# Reading the interface between a minibinder and a universal stress protein

Let's begin with a tryptophan. Our target, a universal stress protein from Chloroflexota, had only one in the sequence we used, on a strand running through the binding site. Beside it stood an arginine, and nearby helices and loops added a mixture of hydrophobic and charged side chains.

Here is the target: MPRKLERVLVAVNGSPLDAEVVALSIHLARRDKAKIFVIYVIEVKRTLPLEATIEEEIVKGETILDNAEAVAESLGYQVETELLQAREAGPTIVDEAESRNVDMIVLGLPYKKRFGEFDIGRTVPYVLKNARCQVVLWREPLDRQAP

And here is the 65-residue minibinder we started from: MVKKAFVAFADNAFPNIPVEPNADGSIDLDEVKAKSLAYNPDAKAVLVFDSDTDKLYEHPIYEEQ

Predicted starting complex, target first:
Amino acid sequence: MPRKLERVLVAVNGSPLDAEVVALSIHLARRDKAKIFVIYVIEVKRTLPLEATIEEEIVKGETILDNAEAVAESLGYQVETELLQAREAGPTIVDEAESRNVDMIVLGLPYKKRFGEFDIGRTVPYVLKNARCQVVLWREPLDRQAP
Amino acid sequence: MVKKAFVAFADNAFPNIPVEPNADGSIDLDEVKAKSLAYNPDAKAVLVFDSDTDKLYEHPIYEEQ
Repeated sequence: MPRKLERVLVAVNGSPLDAEVVALSIHLARRDKAKIFVIYVIEVKRTLPLEATIEEEIVKGETILDNAEAVAESLGYQVETELLQAREAGPTIVDEAESRNVDMIVLGLPYKKRFGEFDIGRTVPYVLKNARCQVVLWREPLDRQAP
Repeated sequence: MVKKAFVAFADNAFPNIPVEPNADGSIDLDEVKAKSLAYNPDAKAVLVFDSDTDKLYEHPIYEEQ
């Protein structure tokens, strides 16, 4: 019997996968009416103060989160969004999952190779090593490659 | 040898599943594939994460002809 899903954290990053990652999260959440939190993390360069106001990055982040809300609305599901600033997205995602007591984290995984090794950056490995809850990866569909 | 946590395939969605690594840190791929098929009978691949190298590998469940 599947465990009841109550709280889901979704990390978006401005990629074309964001809509599909949000849609997957809603598909997983719908049966149990789980609450969905969608976050975007602005990674602030270490040469700047952590609380630096980077207007362009804030506008970009707000746009990314507005698009996630629009996807959710089109699917008849409500999500909560939050824009965050931090040095690194991975630790922030894990910390937010703990502070919000989430059952599941959902991340996108861009396609690099059909089989074998992925170039998954720093965020996915950190979350996989440190999250105390279930993690779900949405792998980019293979039909996205041009014919 | 892949040593650590893994994620099983379900259509393009890969939830992690609990699998105990062997004493040498390796992962029993047949167990991962069996659990993935129990979760989604249509699963075609599994993902395995190696926390020593921070690399993620995709393994087909069925041999390609």

Every structure and outcome you will see was computed, and none was measured. In each round, a script mutated the baseline, meaning the best binder so far, and the variant was compared with it.

## 1. F49L

By the model's reckoning, F49L was a weaker binder than the baseline. On the binder's third strand, F49 had lain against the target's I120, P125, L128 and K129. Leucine reached only P125 and L128, so this broad patch probably needed the larger ring.

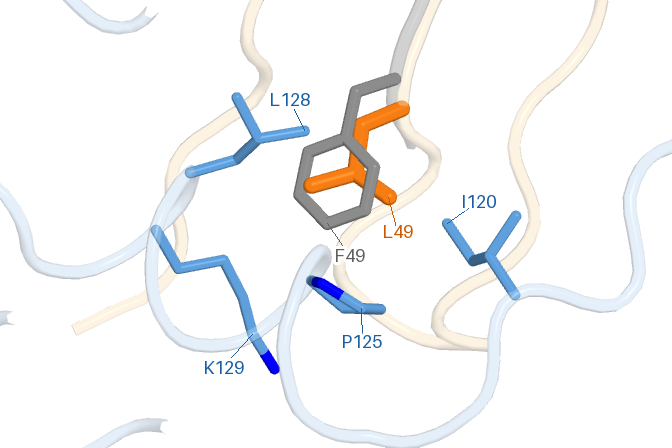
F49L beside the target's I120, P125, L128 and K129, with the old side chain gray, the new one orange and target residues blue. Dashes in these pictures mark polar contacts in a single prediction; some don't hold up in repeat predictions, and the text doesn't count them.

## 2. D54E

With D54E, the predicted interaction kept the baseline's strength. Either acid, on the binder's fourth strand, rested on the target's P125 and formed a salt bridge with K129. The extra length apparently made no difference, and D54 stayed.

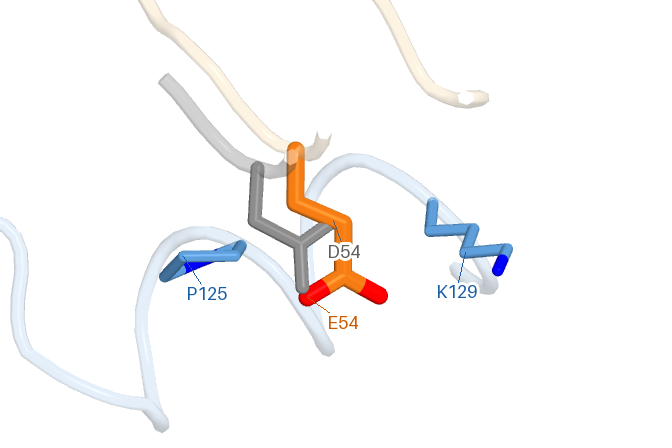
D54E with the target's P125 and K129.

## 3. D54Q

For D54Q, the computed binding call was weaker than the baseline. The model could not place this variant reliably, so we had no new contacts to read. But compare it with glutamate: nearly the same shape, without the charge. That suggested the salt bridge to the target's K129 mattered.

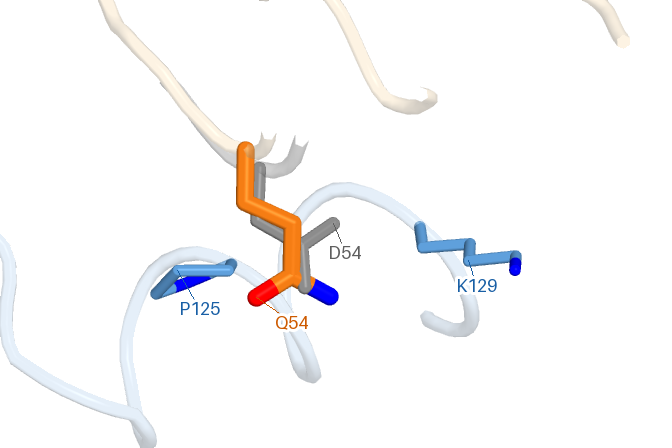
D54Q near the target's P125 and K129.

## 4. F14D

The model judged F14D a far weaker binder than the baseline. F14, on the binder's second strand, had made a backbone hydrogen bond with the target's L137 and leaned on L137 and R139. No dependable pose emerged with aspartate. Even with an arginine nearby, a small charged group was probably a poor substitute for that hydrophobic cover.

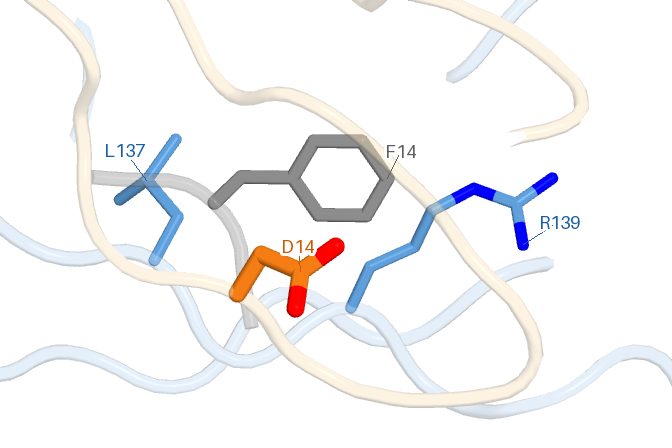
F14D with the target's L137 and R139.

## 5. N16Y and L56N

With N16Y and L56N together, the predicted interaction lost much of its strength. The binder's N16 had hydrogen-bonded to the target's Q134 and V135, while L56, on the fourth strand, had nestled against the target's L109 and I120. A bulky ring might have disturbed the strand pairing, or an amide might have suited the hydrophobic patch badly. The pose was uncertain, and we could not separate the two.

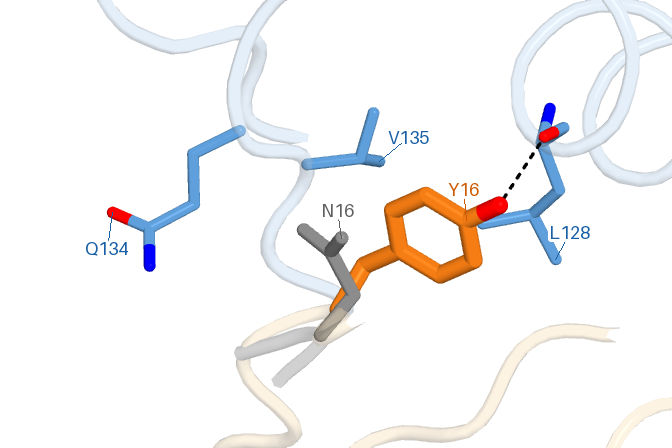
N16Y near the target's L128, Q134 and V135.

## 6. E58F

For E58F, the predicted binding was weaker than the baseline's. Glutamate on the binder's fourth strand had formed a salt bridge with the target's R139. Phenylalanine still touched that arginine, but contact alone apparently could not replace a polar partner.

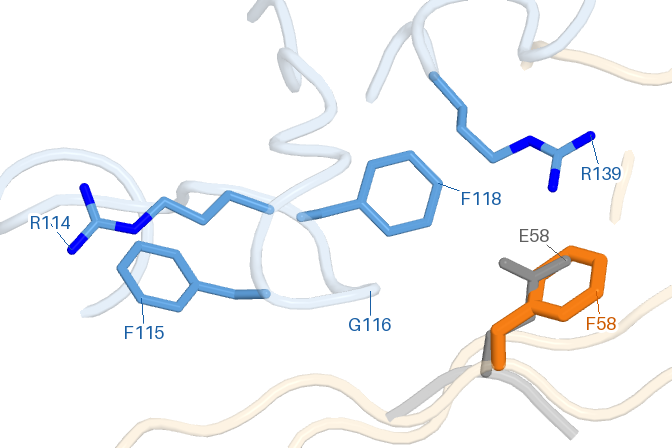
E58F among the target's R114, F115, G116, F118 and R139.

## 7. L56G and E64Q

By the model's reckoning, L56G with E64Q bound far more weakly than the baseline, and its placement was unreliable. The binder's E64, in a loop, had made no lasting contact with the target. Glycine at 56 was the likelier culprit, since it removed the side chain covering the target's L109 and I120, though neither mutation was tested alone.

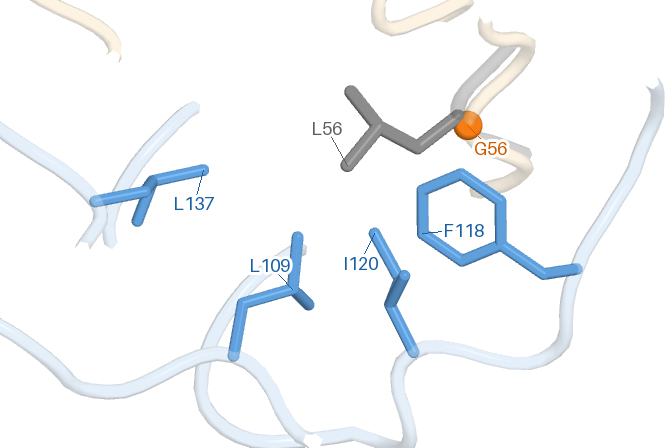
L56G with the target's L109, F118, I120 and L137.

## 8. L47V and E58D

The modelled interaction of L47V with E58D fell far below the baseline's, leaving no trustworthy pose. L47, on the binder's third strand, had only grazed the target's L109, F118 and L137. Aspartate kept the charge at 58 but may have been too short for the target's R139. Valine could also have unsettled the binder's own packing.

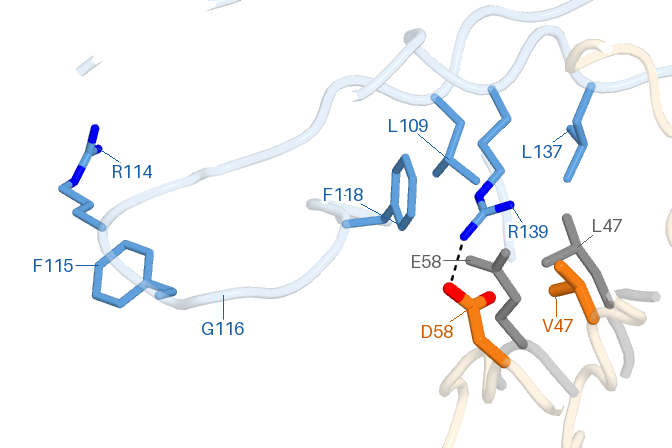
E58D and L47V near the target's L109, F118, L137 and R139.

## 9. K55N

For K55N, the computed call was essentially unchanged. Lysine on the binder's fourth strand had made a salt bridge with the target's E117, and asparagine met the same residue with a hydrogen bond. So this charge, unlike the one at 54, seemed dispensable. We kept K55.

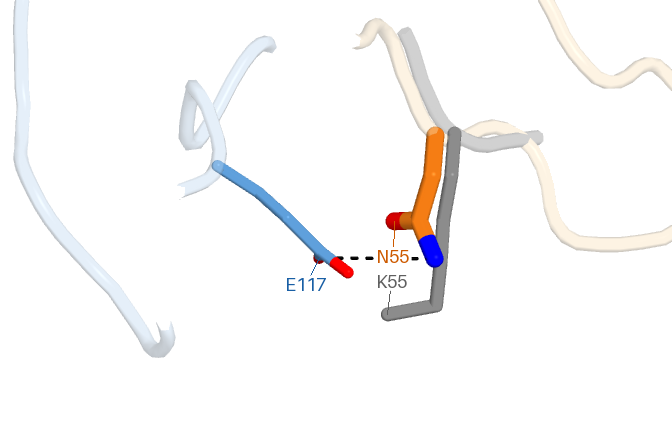
K55N with the target's E117.

## 10. A13Q

The model rated A13Q a weaker binder than the baseline. Both side chains, on the binder's second strand, touched the target's L24, so the contacts did not explain the loss. Perhaps a long polar group fitted less comfortably against leucine than a methyl did.

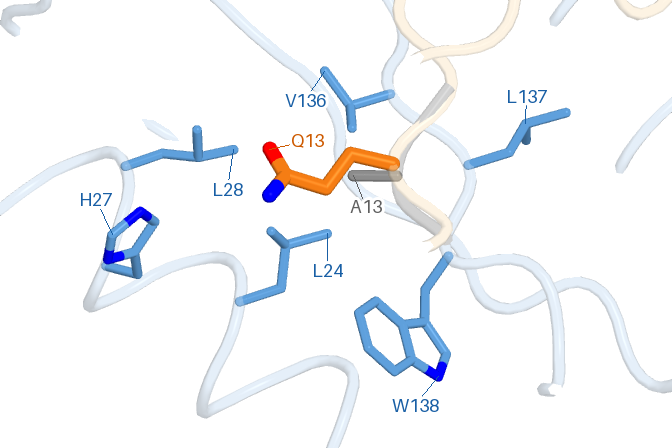
A13Q among the target's L24, H27, L28, V136, L137 and W138.

## 11. P15Q and N16H

With P15Q and N16H, the predicted interaction gained strength, and this variant became the baseline. On the binder's second strand, P15 had merely brushed the target's Q134, V135 and V136, whereas Q15 touched the target's M1. H16 kept the backbone hydrogen bonds to Q134 and V135 but lost asparagine's side-chain bond to the V135 backbone. Elsewhere, the binder's F9 settled onto the target's L24, L28 and V136.

Why might that help? Proline lacks a backbone NH and constrains a strand, so replacing it may have let the binder sit better. Still, the credit belonged to the pair.

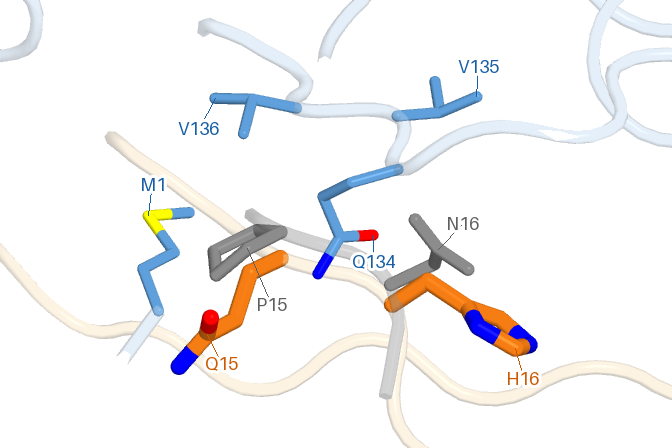
N16H and P15Q with the target's M1, Q134, V135 and V136.

## 12. F6L and E58Q

For F6L with E58Q, predicted binding was about level with the new baseline, which stayed. F6, on the binder's first strand, had spanned the target's L128 and L137, and leucine kept only L137. Q58 traded the salt bridge for a hydrogen bond to the target's R139 and added contact with F118. The binder's Q15 also gained a hydrogen bond to the target's Q134. Gains and losses may have cancelled.

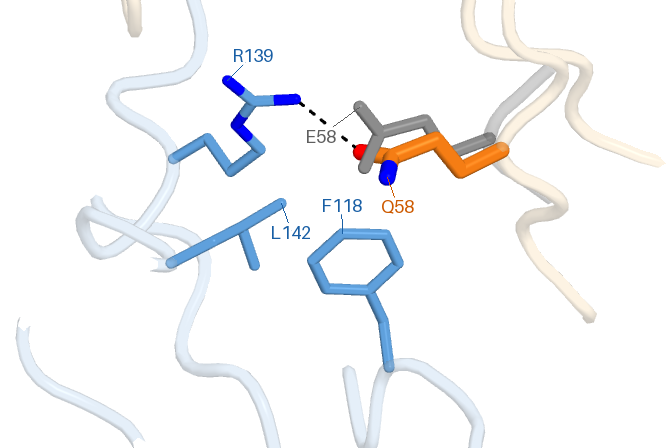
E58Q with the target's F118, R139 and L142.

## 13. F6I

By the model's reckoning, F6I was a far weaker binder than the baseline. Isoleucine held on to the target's L128 but let go of L137. Being hydrophobic was apparently not enough here, where the ring had bridged a target helix and strand.

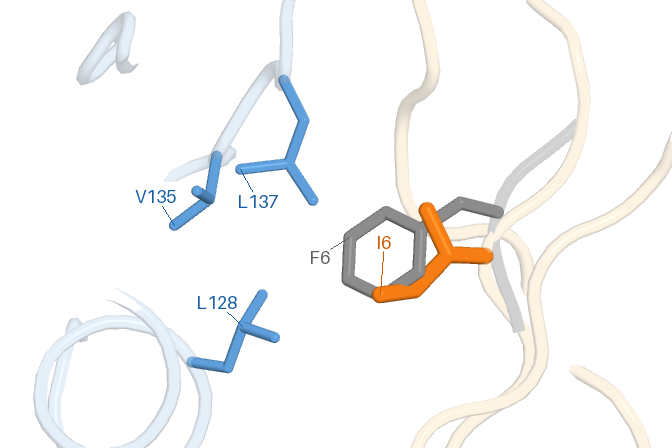
F6I with the target's L128, V135 and L137.

## 14. L56I

The modelled interaction of L56I gained strength over the baseline, and we carried it forward. Isoleucine kept leucine's contacts with the target's L109 and I120 and added F118 and L128, although the binder's N12 lost some packing against the target's R139. Notice that the atoms were the same, only branched closer to the backbone. That shape favors strands and probably fitted this patch more snugly.

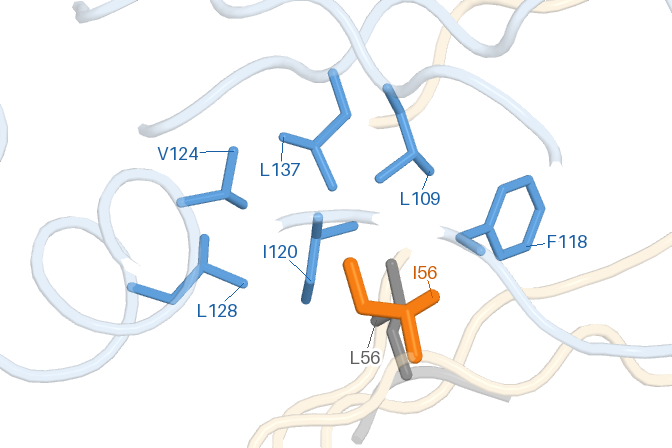
L56I among the target's L109, F118, I120, V124, L128 and L137.

## 15. N12D and I56N

For N12D with I56N, the computed call was far weaker than the baseline. In its binder loop, D12 kept the packing on the target's W138 and P141 and the backbone bond with R139, while a side-chain hydrogen bond to R139 became a salt bridge. N56, however, only skimmed the target's L109 and L128. Lost hydrophobic packing was the likelier cause, though the pairing left aspartate's own effect unknown.

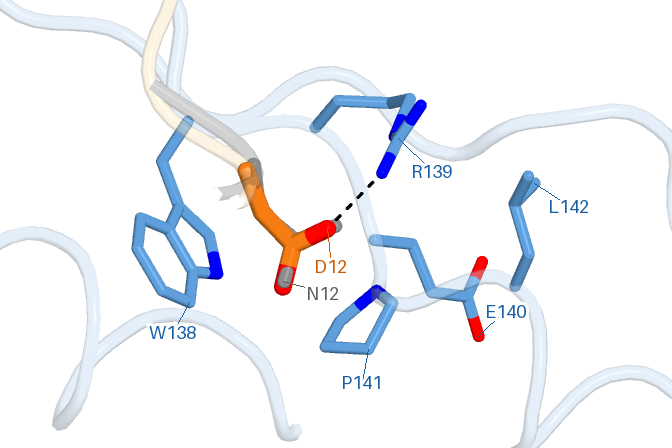
N12D with the target's W138, R139, E140, P141 and L142.

## 16. A8G and H59Y

The model found A8G with H59Y about as good a binder as the baseline. Neither position, on the binder's first and fourth strands, consistently touched the target before or after. The binder's I56 slipped off the target's L128 at no evident cost. We kept neither mutation.

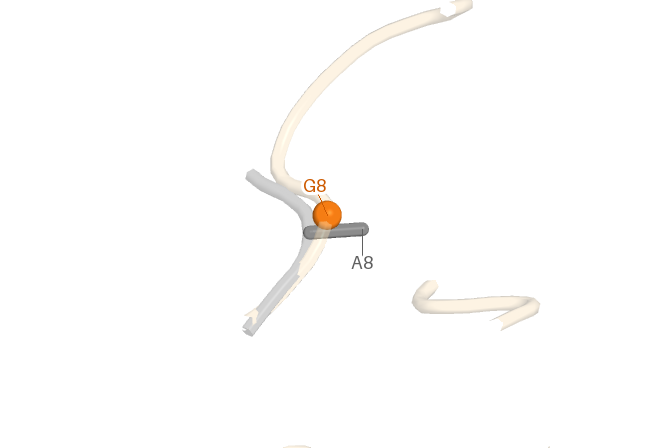
A8G, with no target residue close enough to draw.

## 17. A10G and H59Y

With A10G and H59Y, the predicted interaction held its strength, and the baseline stood. Position 10, on the binder's first strand, also stayed clear of the target. The binder's K4 and F6 picked up packing on the target's L128 and V135 respectively, while I56 again lost L128. These shifts seemed to matter little overall.

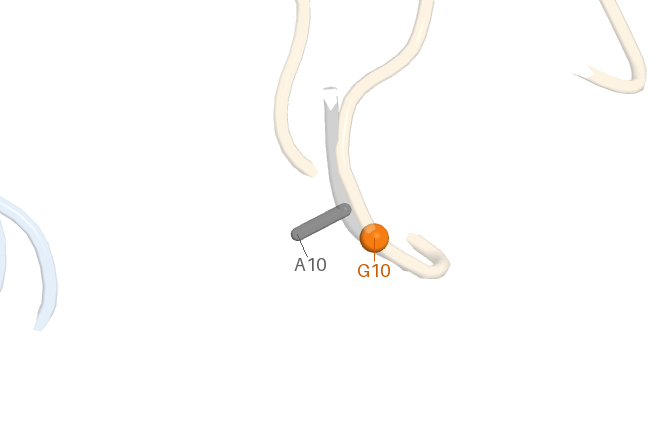
A10G, with no target residue within drawing range.

## 18. F6L

For F6L alone, predicted binding was far weaker than the baseline's. Leucine again kept the target's L137 and lost L128. The binder's F9, I56 and E58 also lost packing on the target's L24, L128 and R139 respectively, while K4 gained it on L128 and N12 on R139.

Remember that round 12 tolerated this mutation, but with Q58 and L56 in the binder. The cost of losing the ring therefore seemed to depend on its surroundings.

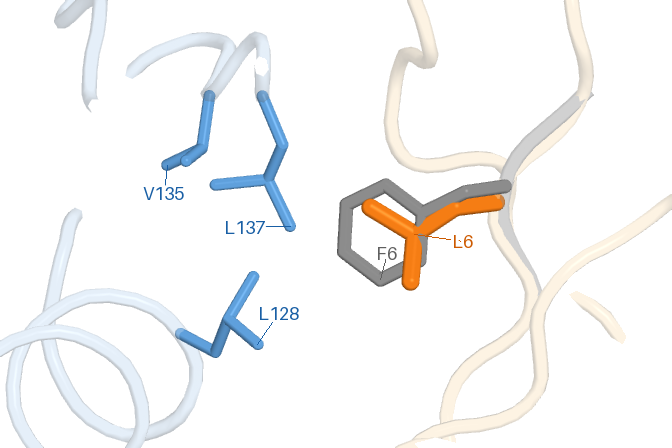
F6L with the target's L128, V135 and L137.

## 19. A8G

By the model's reckoning, A8G alone matched the baseline, and it was not kept. Neither alanine nor glycine engaged the target, so the methyl probably contributed little. The binder's F6 gained contact with the target's V135, with no clear benefit.

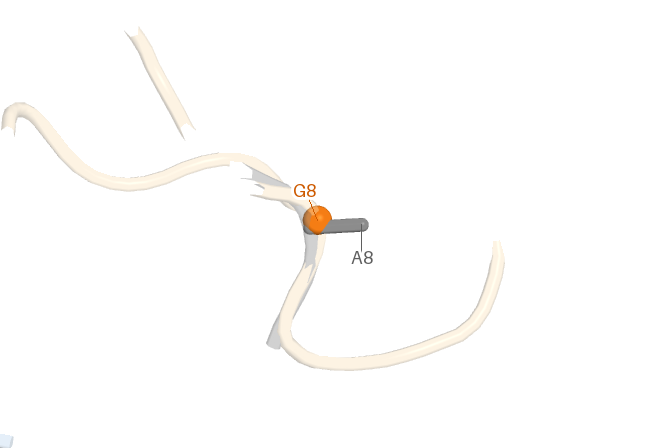
A8G, with no target residue near enough to show.

## What the target asked for

The overall best design carried P15Q, N16H and L56I. It was predicted to bind far better than the starting design, with a confidently modelled interface.

Here is its sequence: MVKKAFVAFADNAFQHIPVEPNADGSIDLDEVKAKSLAYNPDAKAVLVFDSDTDKIYEHPIYEEQ

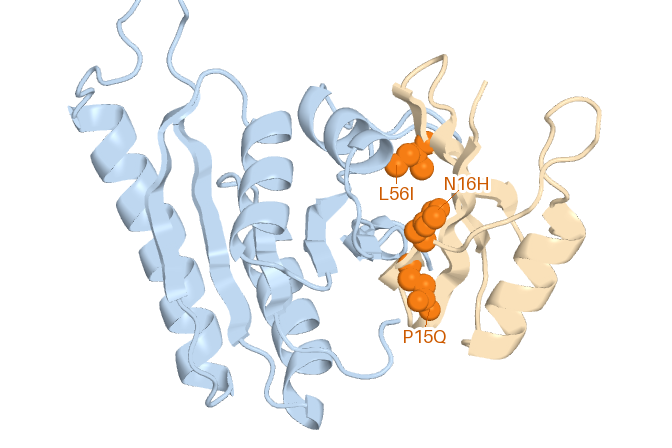
The final complex, with the target pale blue, the binder pale orange and the side chains that differ from the start as orange spheres.

So what should you take home? First, the predictions favored a binder strand paired with the target's strand, with backbone bonds from H16, F14 and N12 to the target's V135, L137 and R139. Along it they preferred a small alanine at 13, the ring at 14, and glutamine with histidine at 15 and 16.

Second, they favored well-fitted hydrophobic side chains. The binder's F6 spanned the target's L128 and L137, F49 covered P125, L128 and K129, and I56 filled the patch around L109, F118 and I120. The binder's F9 also lay on the target's L24, L28 and V136, though it was never mutated.

Third, they favored an acid at binder position 54 for the target's K129, and a long polar side chain at 58 for R139, with glutamate the best supported. Binder positions 8, 10, 55 and 59 tolerated the changes tried.

On these predictions, avoid shrinking the binder's rings at 6, 14 and 49, neutralizing 54, or putting glutamine at 13 or phenylalanine at 58. Be wary too of aspartate at 58 and of glycine or asparagine at 56, although those were only tested alongside other mutations.